Designing a minibinder for the UPF0146 protein MOIL_01034

The target was MOIL_01034, a UPF0146 protein from Euryarchaeota, and the sequence used may represent a single domain.

Target sequence: MFRFNNLAEYIIKNYSGMVVEIGVGYNFYVGKALYEKMQYFATDIKEIKNPPFNMVIDDVFDPDLPLYEGAKLLLSINPPEEIQPAICELGRTVSSSVIIKPLNDETIDFKRYYKEVSIINYKKSHFYELKSPR

Starting binder, 74 residues: MERVPVVVIKDGNIVTFTFPEDVSEDVILDNLMRLLRLHRLFGRGAKYEVRLKDGRRYRLIVKDDRGRLEELED

The two are predicted to dock like this:
Amino acid sequence: MFRFNNLAEYIIKNYSGMVVEIGVGYNFYVGKALYEKMQYFATDIKEIKNPPFNMVIDDVFDPDLPLYEGAKLLLSINPPEEIQPAICELGRTVSSSVIIKPLNDETIDFKRYYKEVSIINYKKSHFYELKSPR
Amino acid sequence: MERVPVVVIKDGNIVTFTFPEDVSEDVILDNLMRLLRLHRLFGRGAKYEVRLKDGRRYRLIVKDDRGRLEELED
């Protein structure tokens, strides 16, 4: 609970503009906080029943790029390693920063995609912040 | 006006907005025009369809930054 609350706080403090959450599934905690405070929507490949914010059905492996144009941050919580390269490629393509909060610190080599890779520990919320796409 | 989250599905040039509850046409229009302005969906050549929980369907017609709804029959 607190780790998601503090992640949302970090994002609200450090980003202004559009934030897109990728692969939201049924983890609505961060998105609900962001939706109330900033320009936010979520994506998933599956139609999610009754989300508390706007969402678009989209496949990160074949993204509808105009949806992401102008995004300042792509966010993904607990993404499987298999989709992390696609998230990073999308971020590079639209020149967006990326935040990935992995399950059990399961990550790919983010330095292949971004020049600045930071491990952030904000009020006990642990995540990766990727800036300056290659 | 009431904020009602929607799910957006794109299939080719058809963009479908699914509302999770049954609301008036004014609420539909307000929420969709707000969404389209914020997320740069205007002018993409898309055809906009709207679905409600009870099965009612509409076409959203957008012209000159104004929208109207046309109810679709079975």

The site centred on a target strand formed by Met55, Val56 and Ile57, with hydrophobic Met18, Phe41 and Leu67 and acidic Asp58, Asp64 and Glu69 nearby. The binder's first strand paired with this strand through backbone hydrogen bonds, while its first helix and the following loop met the hydrophobic residues.

All structures and binding outcomes here were predicted, with no experiments behind them. Each candidate was made from the working design, the best one so far, and compared with it.

1. With R40N in place, the binder underperformed the starting design in predicted binding. Arg40, in the loop after the binder's first helix, had only grazed target Glu69, yet with asparagine the binder could not be placed reliably. So faint a contact did not readily explain the loss.

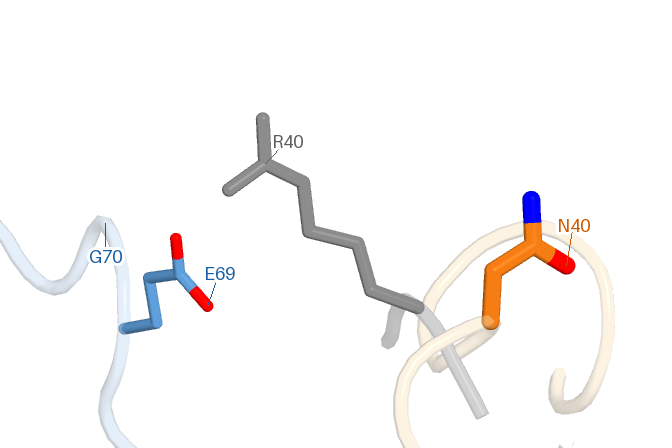
R40N overlaid on the earlier pose, with the old side chain gray, the new one orange, and target Glu69 and Gly70 blue. The close-ups each come from a single predicted structure, whose polar contacts are dashed; the text follows the consensus of the predictions, so the two can differ.

2. The V6H swap was predicted to bind more loosely than the working design. Val6, in the binder's first strand, had hydrogen-bonded through its backbone to target Asn54 and Met55, and histidine left no dependable pose. Valine favors strand geometry, so replacing it may have disturbed the pairing indirectly.

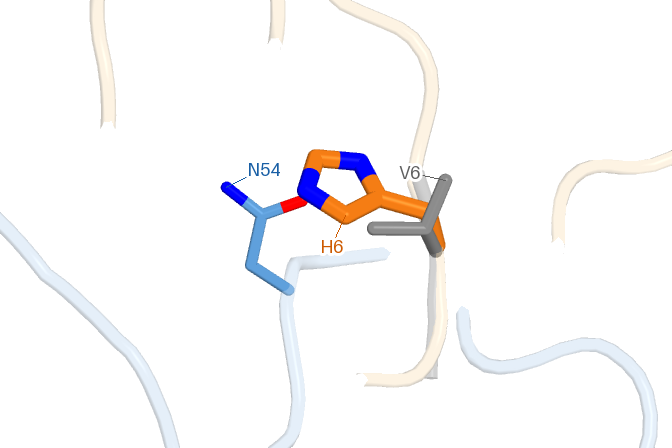
V6H beside target Asn54.

3. Candidate K10V showed a loss of predicted affinity. Lys10, further along the binder strand, had rested against target Asp64 and formed a salt bridge with it. Valine has neither the charge nor the reach for that bond, which may be why no convincing complex emerged.

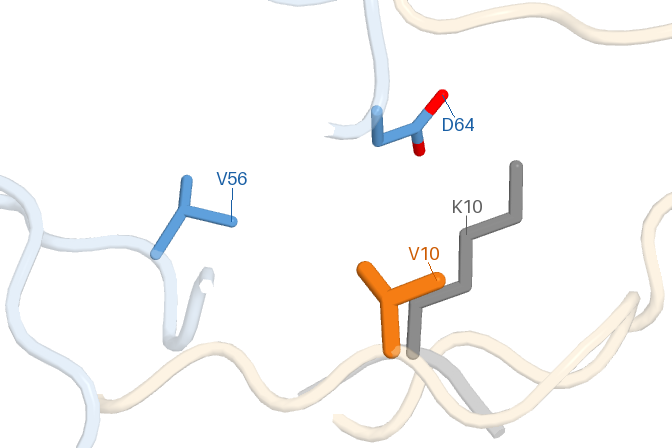
K10V overlaid on the earlier pose, with target Val56 and Asp64.

4. Next came L41K, which hurt modelled binding. Binder Leu41 had reached from its loop to target Leu67, and with lysine the binder's position became uncertain. A charged side chain was probably a poor partner for that hydrophobic surface.

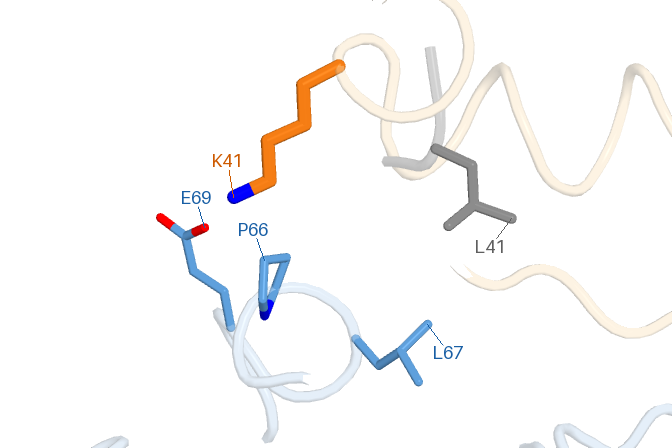
L41K overlaid on the earlier pose, with target Pro66, Leu67 and Glu69.

5. With R3V, predicted binding weakened. Arg3, in the binder's opening loop, had only brushed target Tyr35 and Glu36, but the valine candidate had no reliable pose. Length or positive charge may have mattered, though the contacts offered little evidence.

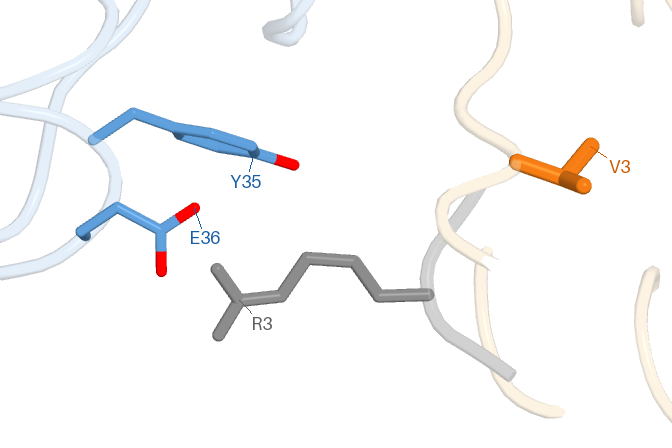
R3V overlaid on the earlier pose, with target Tyr35 and Glu36.

6. Given V6T, the binder was expected to bind the target worse. Where binder Val6 had paired with target Met55, threonine gave no trustworthy arrangement. It nearly matches valine in shape but trades a methyl for a hydroxyl, suggesting that this position also needed hydrophobic character. The starting sequence remained the working design.

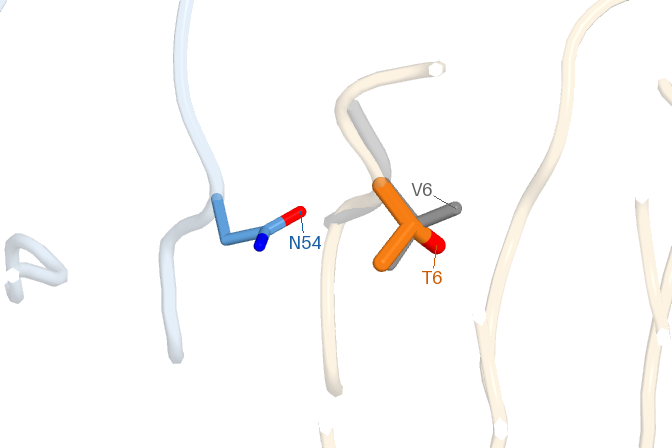
V6T beside target Asn54.

7. With H39L in place, the binder far outperformed the working design in predicted binding. His39, in the binder's first helix, had touched target Met18 and Phe41. Leucine kept Phe41 and reached Val56 and Leu67, plausibly suiting this hydrophobic patch better than a polar ring did. Binder Leu38 now met target Met18 and Phe41, and binder Lys10 added a salt bridge to target Asp58. Binder Val7 and Ile9 lost their packing against target Met55 and Ile57, respectively. H39L was carried forward.

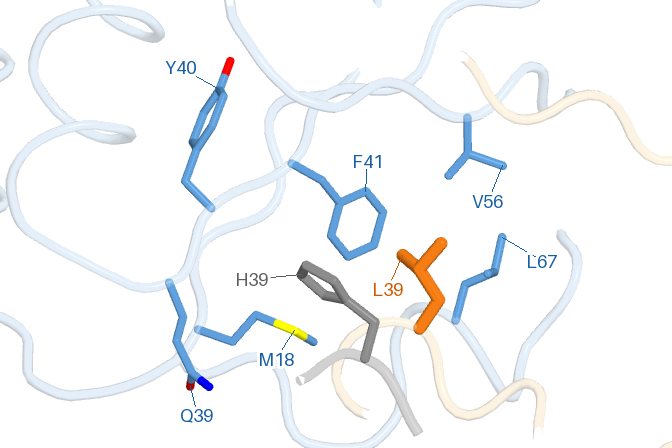
H39L among target Met18, Phe41, Val56 and Leu67.

8. The R40I swap was predicted to bind far more loosely than the new working design. Binder Arg40 had by now settled against target Pro66 and Glu69, hydrogen-bonding to the latter's backbone. An isoleucine side chain cannot donate that bond, a possible reason why the binder could no longer be placed with confidence.

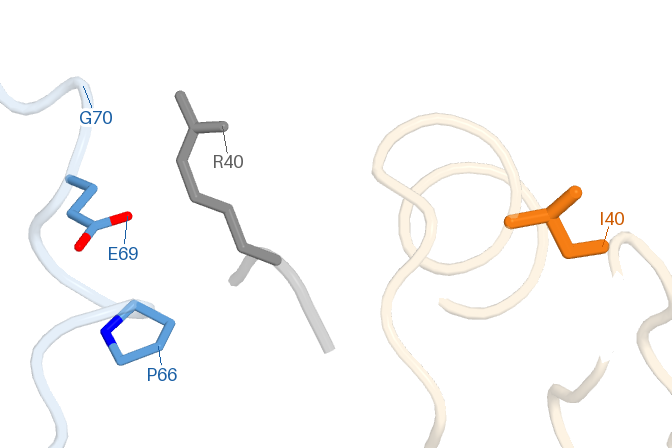
R40I overlaid on the earlier pose, with target Pro66, Glu69 and Gly70.

9. Candidate V8L+R40M showed a large loss of predicted affinity. In the binder strand, Leu8 kept valine's backbone bonds to target Met55 and Ile57 and its contact with Val56, but binder Met40 made no lasting contact in place of arginine's. The salt bridge to target Asp58 vanished, as did some helix packing on target Phe41 and Val56, although binder Ile9 regained target Ile57. Either swap, or both, could have caused the decline.

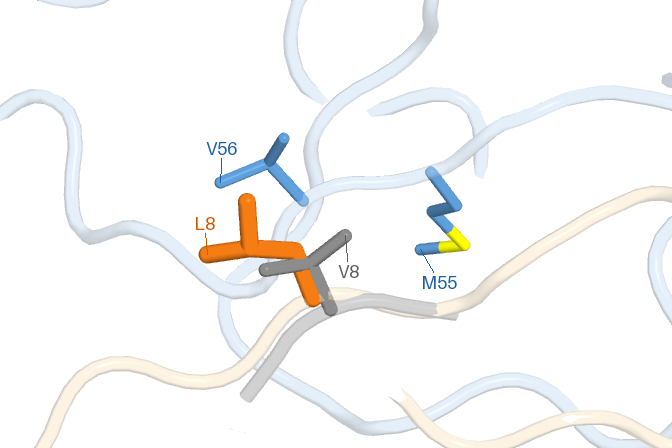
V8L beside target Met55 and Val56.

10. Then came L39F, which hurt computed binding. Like the original histidine, binder Phe39 touched target Met18 and Phe41 while missing Val56 and Leu67. Binder Lys10 lost its bridge to target Asp58, and binder Arg40 lost target Pro66 and its hydrogen bond to Glu69. Hydrophobicity alone seemed insufficient, perhaps because a bulky ring displaced the surrounding interface.

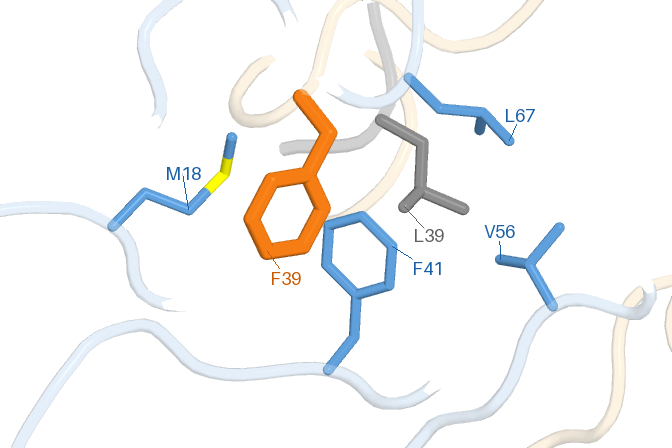
L39F among target Met18, Phe41, Val56 and Leu67.

11. With I9F, predicted binding held roughly steady. Ile9 in the binder strand had skimmed target Glu47 and Ile57, whereas phenylalanine packed against Ile57. Binder Val7 regained target Met55, but binder Lys10 lost its bridge to target Asp58 and its packing on Asp64. These changes may have cancelled out, and the swap was not kept.

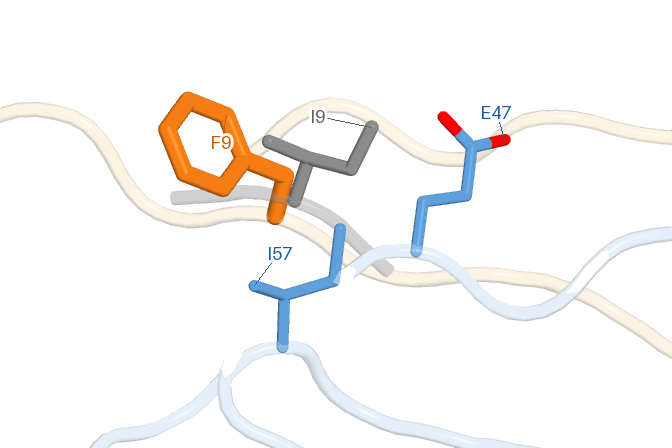
I9F beside target Glu47 and Ile57.

12. Given R34Y, the binder was expected to bind the target better. Arg34, in the binder's first helix, had made no consistent contact, and tyrosine only lightly touched target Gln39 and Asn54. Binder Ile9 also settled back onto target Ile57, but these small differences did not fully explain the gain. R34Y joined H39L in the working design.

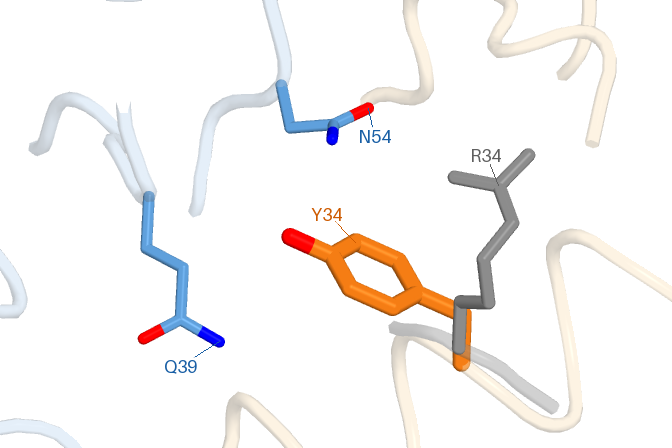
R34Y near target Gln39 and Asn54.

13. With V6Y in place, the binder fell far short of the working design in predicted binding. Binder Val6 had still held its backbone bonds to target Asn54 and Met55, while tyrosine produced no credible pose. Together with the histidine and threonine results, this suggested a need for a compact, nonpolar side chain.

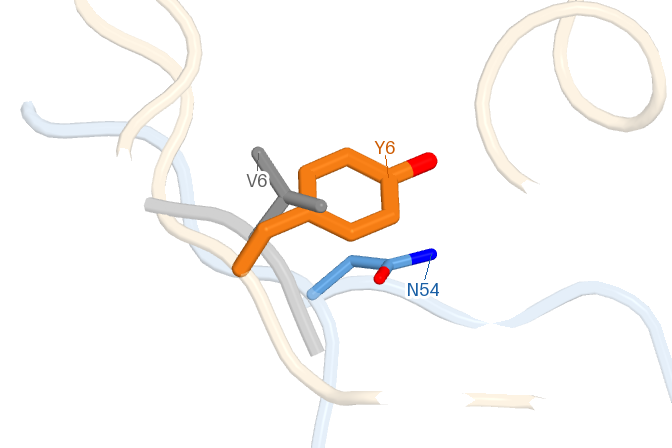
V6Y beside target Asn54.

14. The R3K+L39A pair was predicted to bind more tightly than the working design. Binder Lys3 preserved the packing and hydrogen bond that arginine had by then formed with target Tyr35. Binder Ala39 kept target Phe41 but gave up Val56 and Leu67. Elsewhere, binder Arg40 gained a salt bridge with target Glu69, while binder Lys10 and Lys53 lost contact with target Leu67 and Asn50, respectively. The smaller alanine may have let the adjoining loop settle differently, but neither swap was tested alone. Both were carried forward.

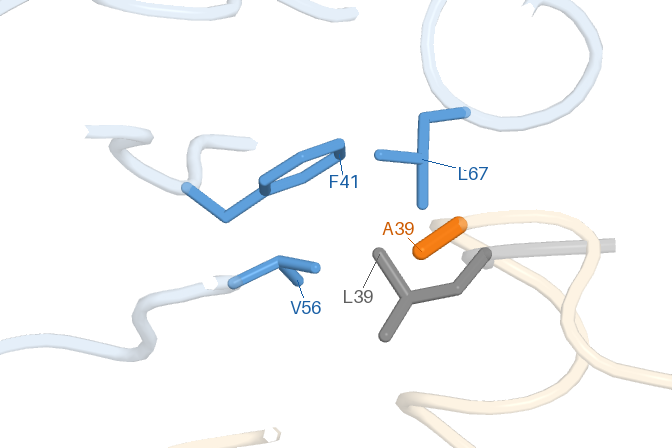
L39A with target Phe41, Val56 and Leu67.

15. Candidate L38F showed a large loss of predicted affinity. Leu38 in the binder helix had lain against target Met18, Gln39 and Phe41, and phenylalanine kept only the first two. Binder Pro5 gained target Tyr35, but the salt bridges from binder Lys10 to target Asp58 and from binder Arg44 to target Asp64 disappeared. The ring was probably too bulky for the helix to sit as before.

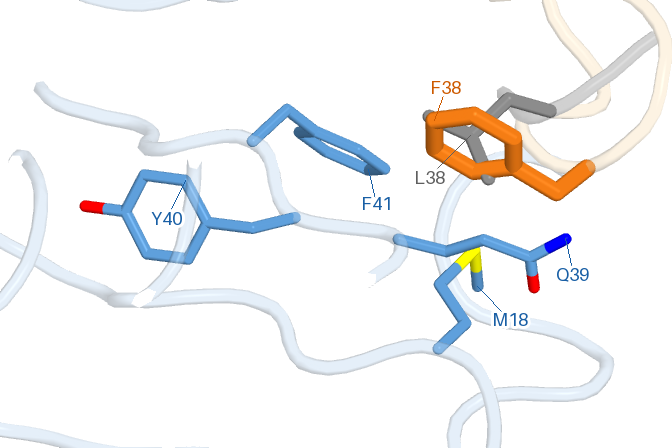
L38F among target Met18, Gln39, Tyr40 and Phe41.

16. As for V8F, it hurt modelled binding severely. Binder Val8 had bonded to the backbones of target Met55 and Ile57 while resting on Val56, and phenylalanine left no well-defined complex. A large ring may have crowded the paired strands, a reading compatible with the earlier candidate carrying leucine here.

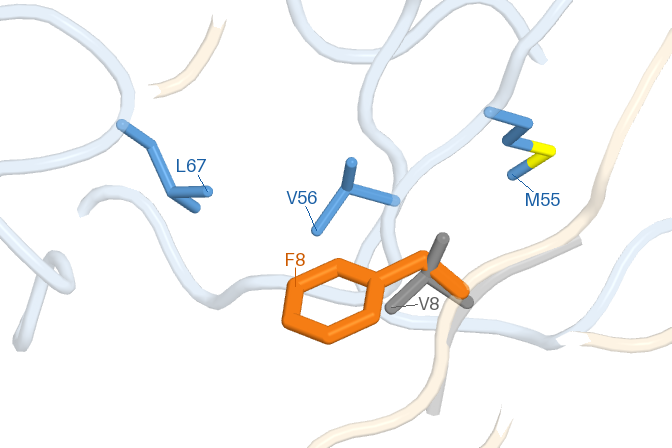
V8F with target Met55, Val56 and Leu67.

The best design carried R3K+R34Y+H39A. Its interface was modelled with confidence, and its predicted binding was far better than that of the starting binder.

Final sequence: MEKVPVVVIKDGNIVTFTFPEDVSEDVILDNLMYLLRLARLFGRGAKYEVRLKDGRRYRLIVKDDRGRLEELED

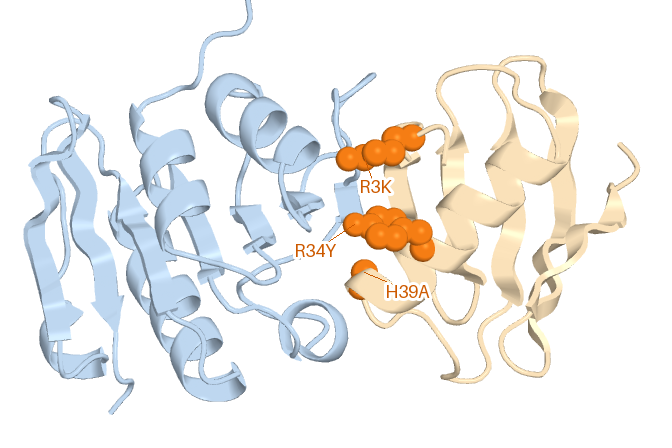
The final complex, with the target pale blue, the binder pale orange, and side chains that differ from the start as orange spheres.

The predictions favored a binder strand paired with target Met55 through Ile57, with compact, hydrophobic valines at binder positions 6 and 8. Position 9 accepted either isoleucine or phenylalanine. In the binder helix, they favored leucine at 38 and a nonpolar residue without a ring at 39 (leucine, or alanine alongside Lys3), both against target Phe41, as well as tyrosine at 34. Binder Leu41 supplied a hydrophobic partner for target Leu67.

Around this core, the predictions favored long, positively charged side chains: binder Lys10 for target Asp58 and Asp64, binder Arg40 for target Glu69, and lysine or arginine at binder position 3 for target Tyr35. They argued against removing those charges, adding polarity at binder positions 6 or 41, and placing aromatic rings at 6, 8, 38 or 39.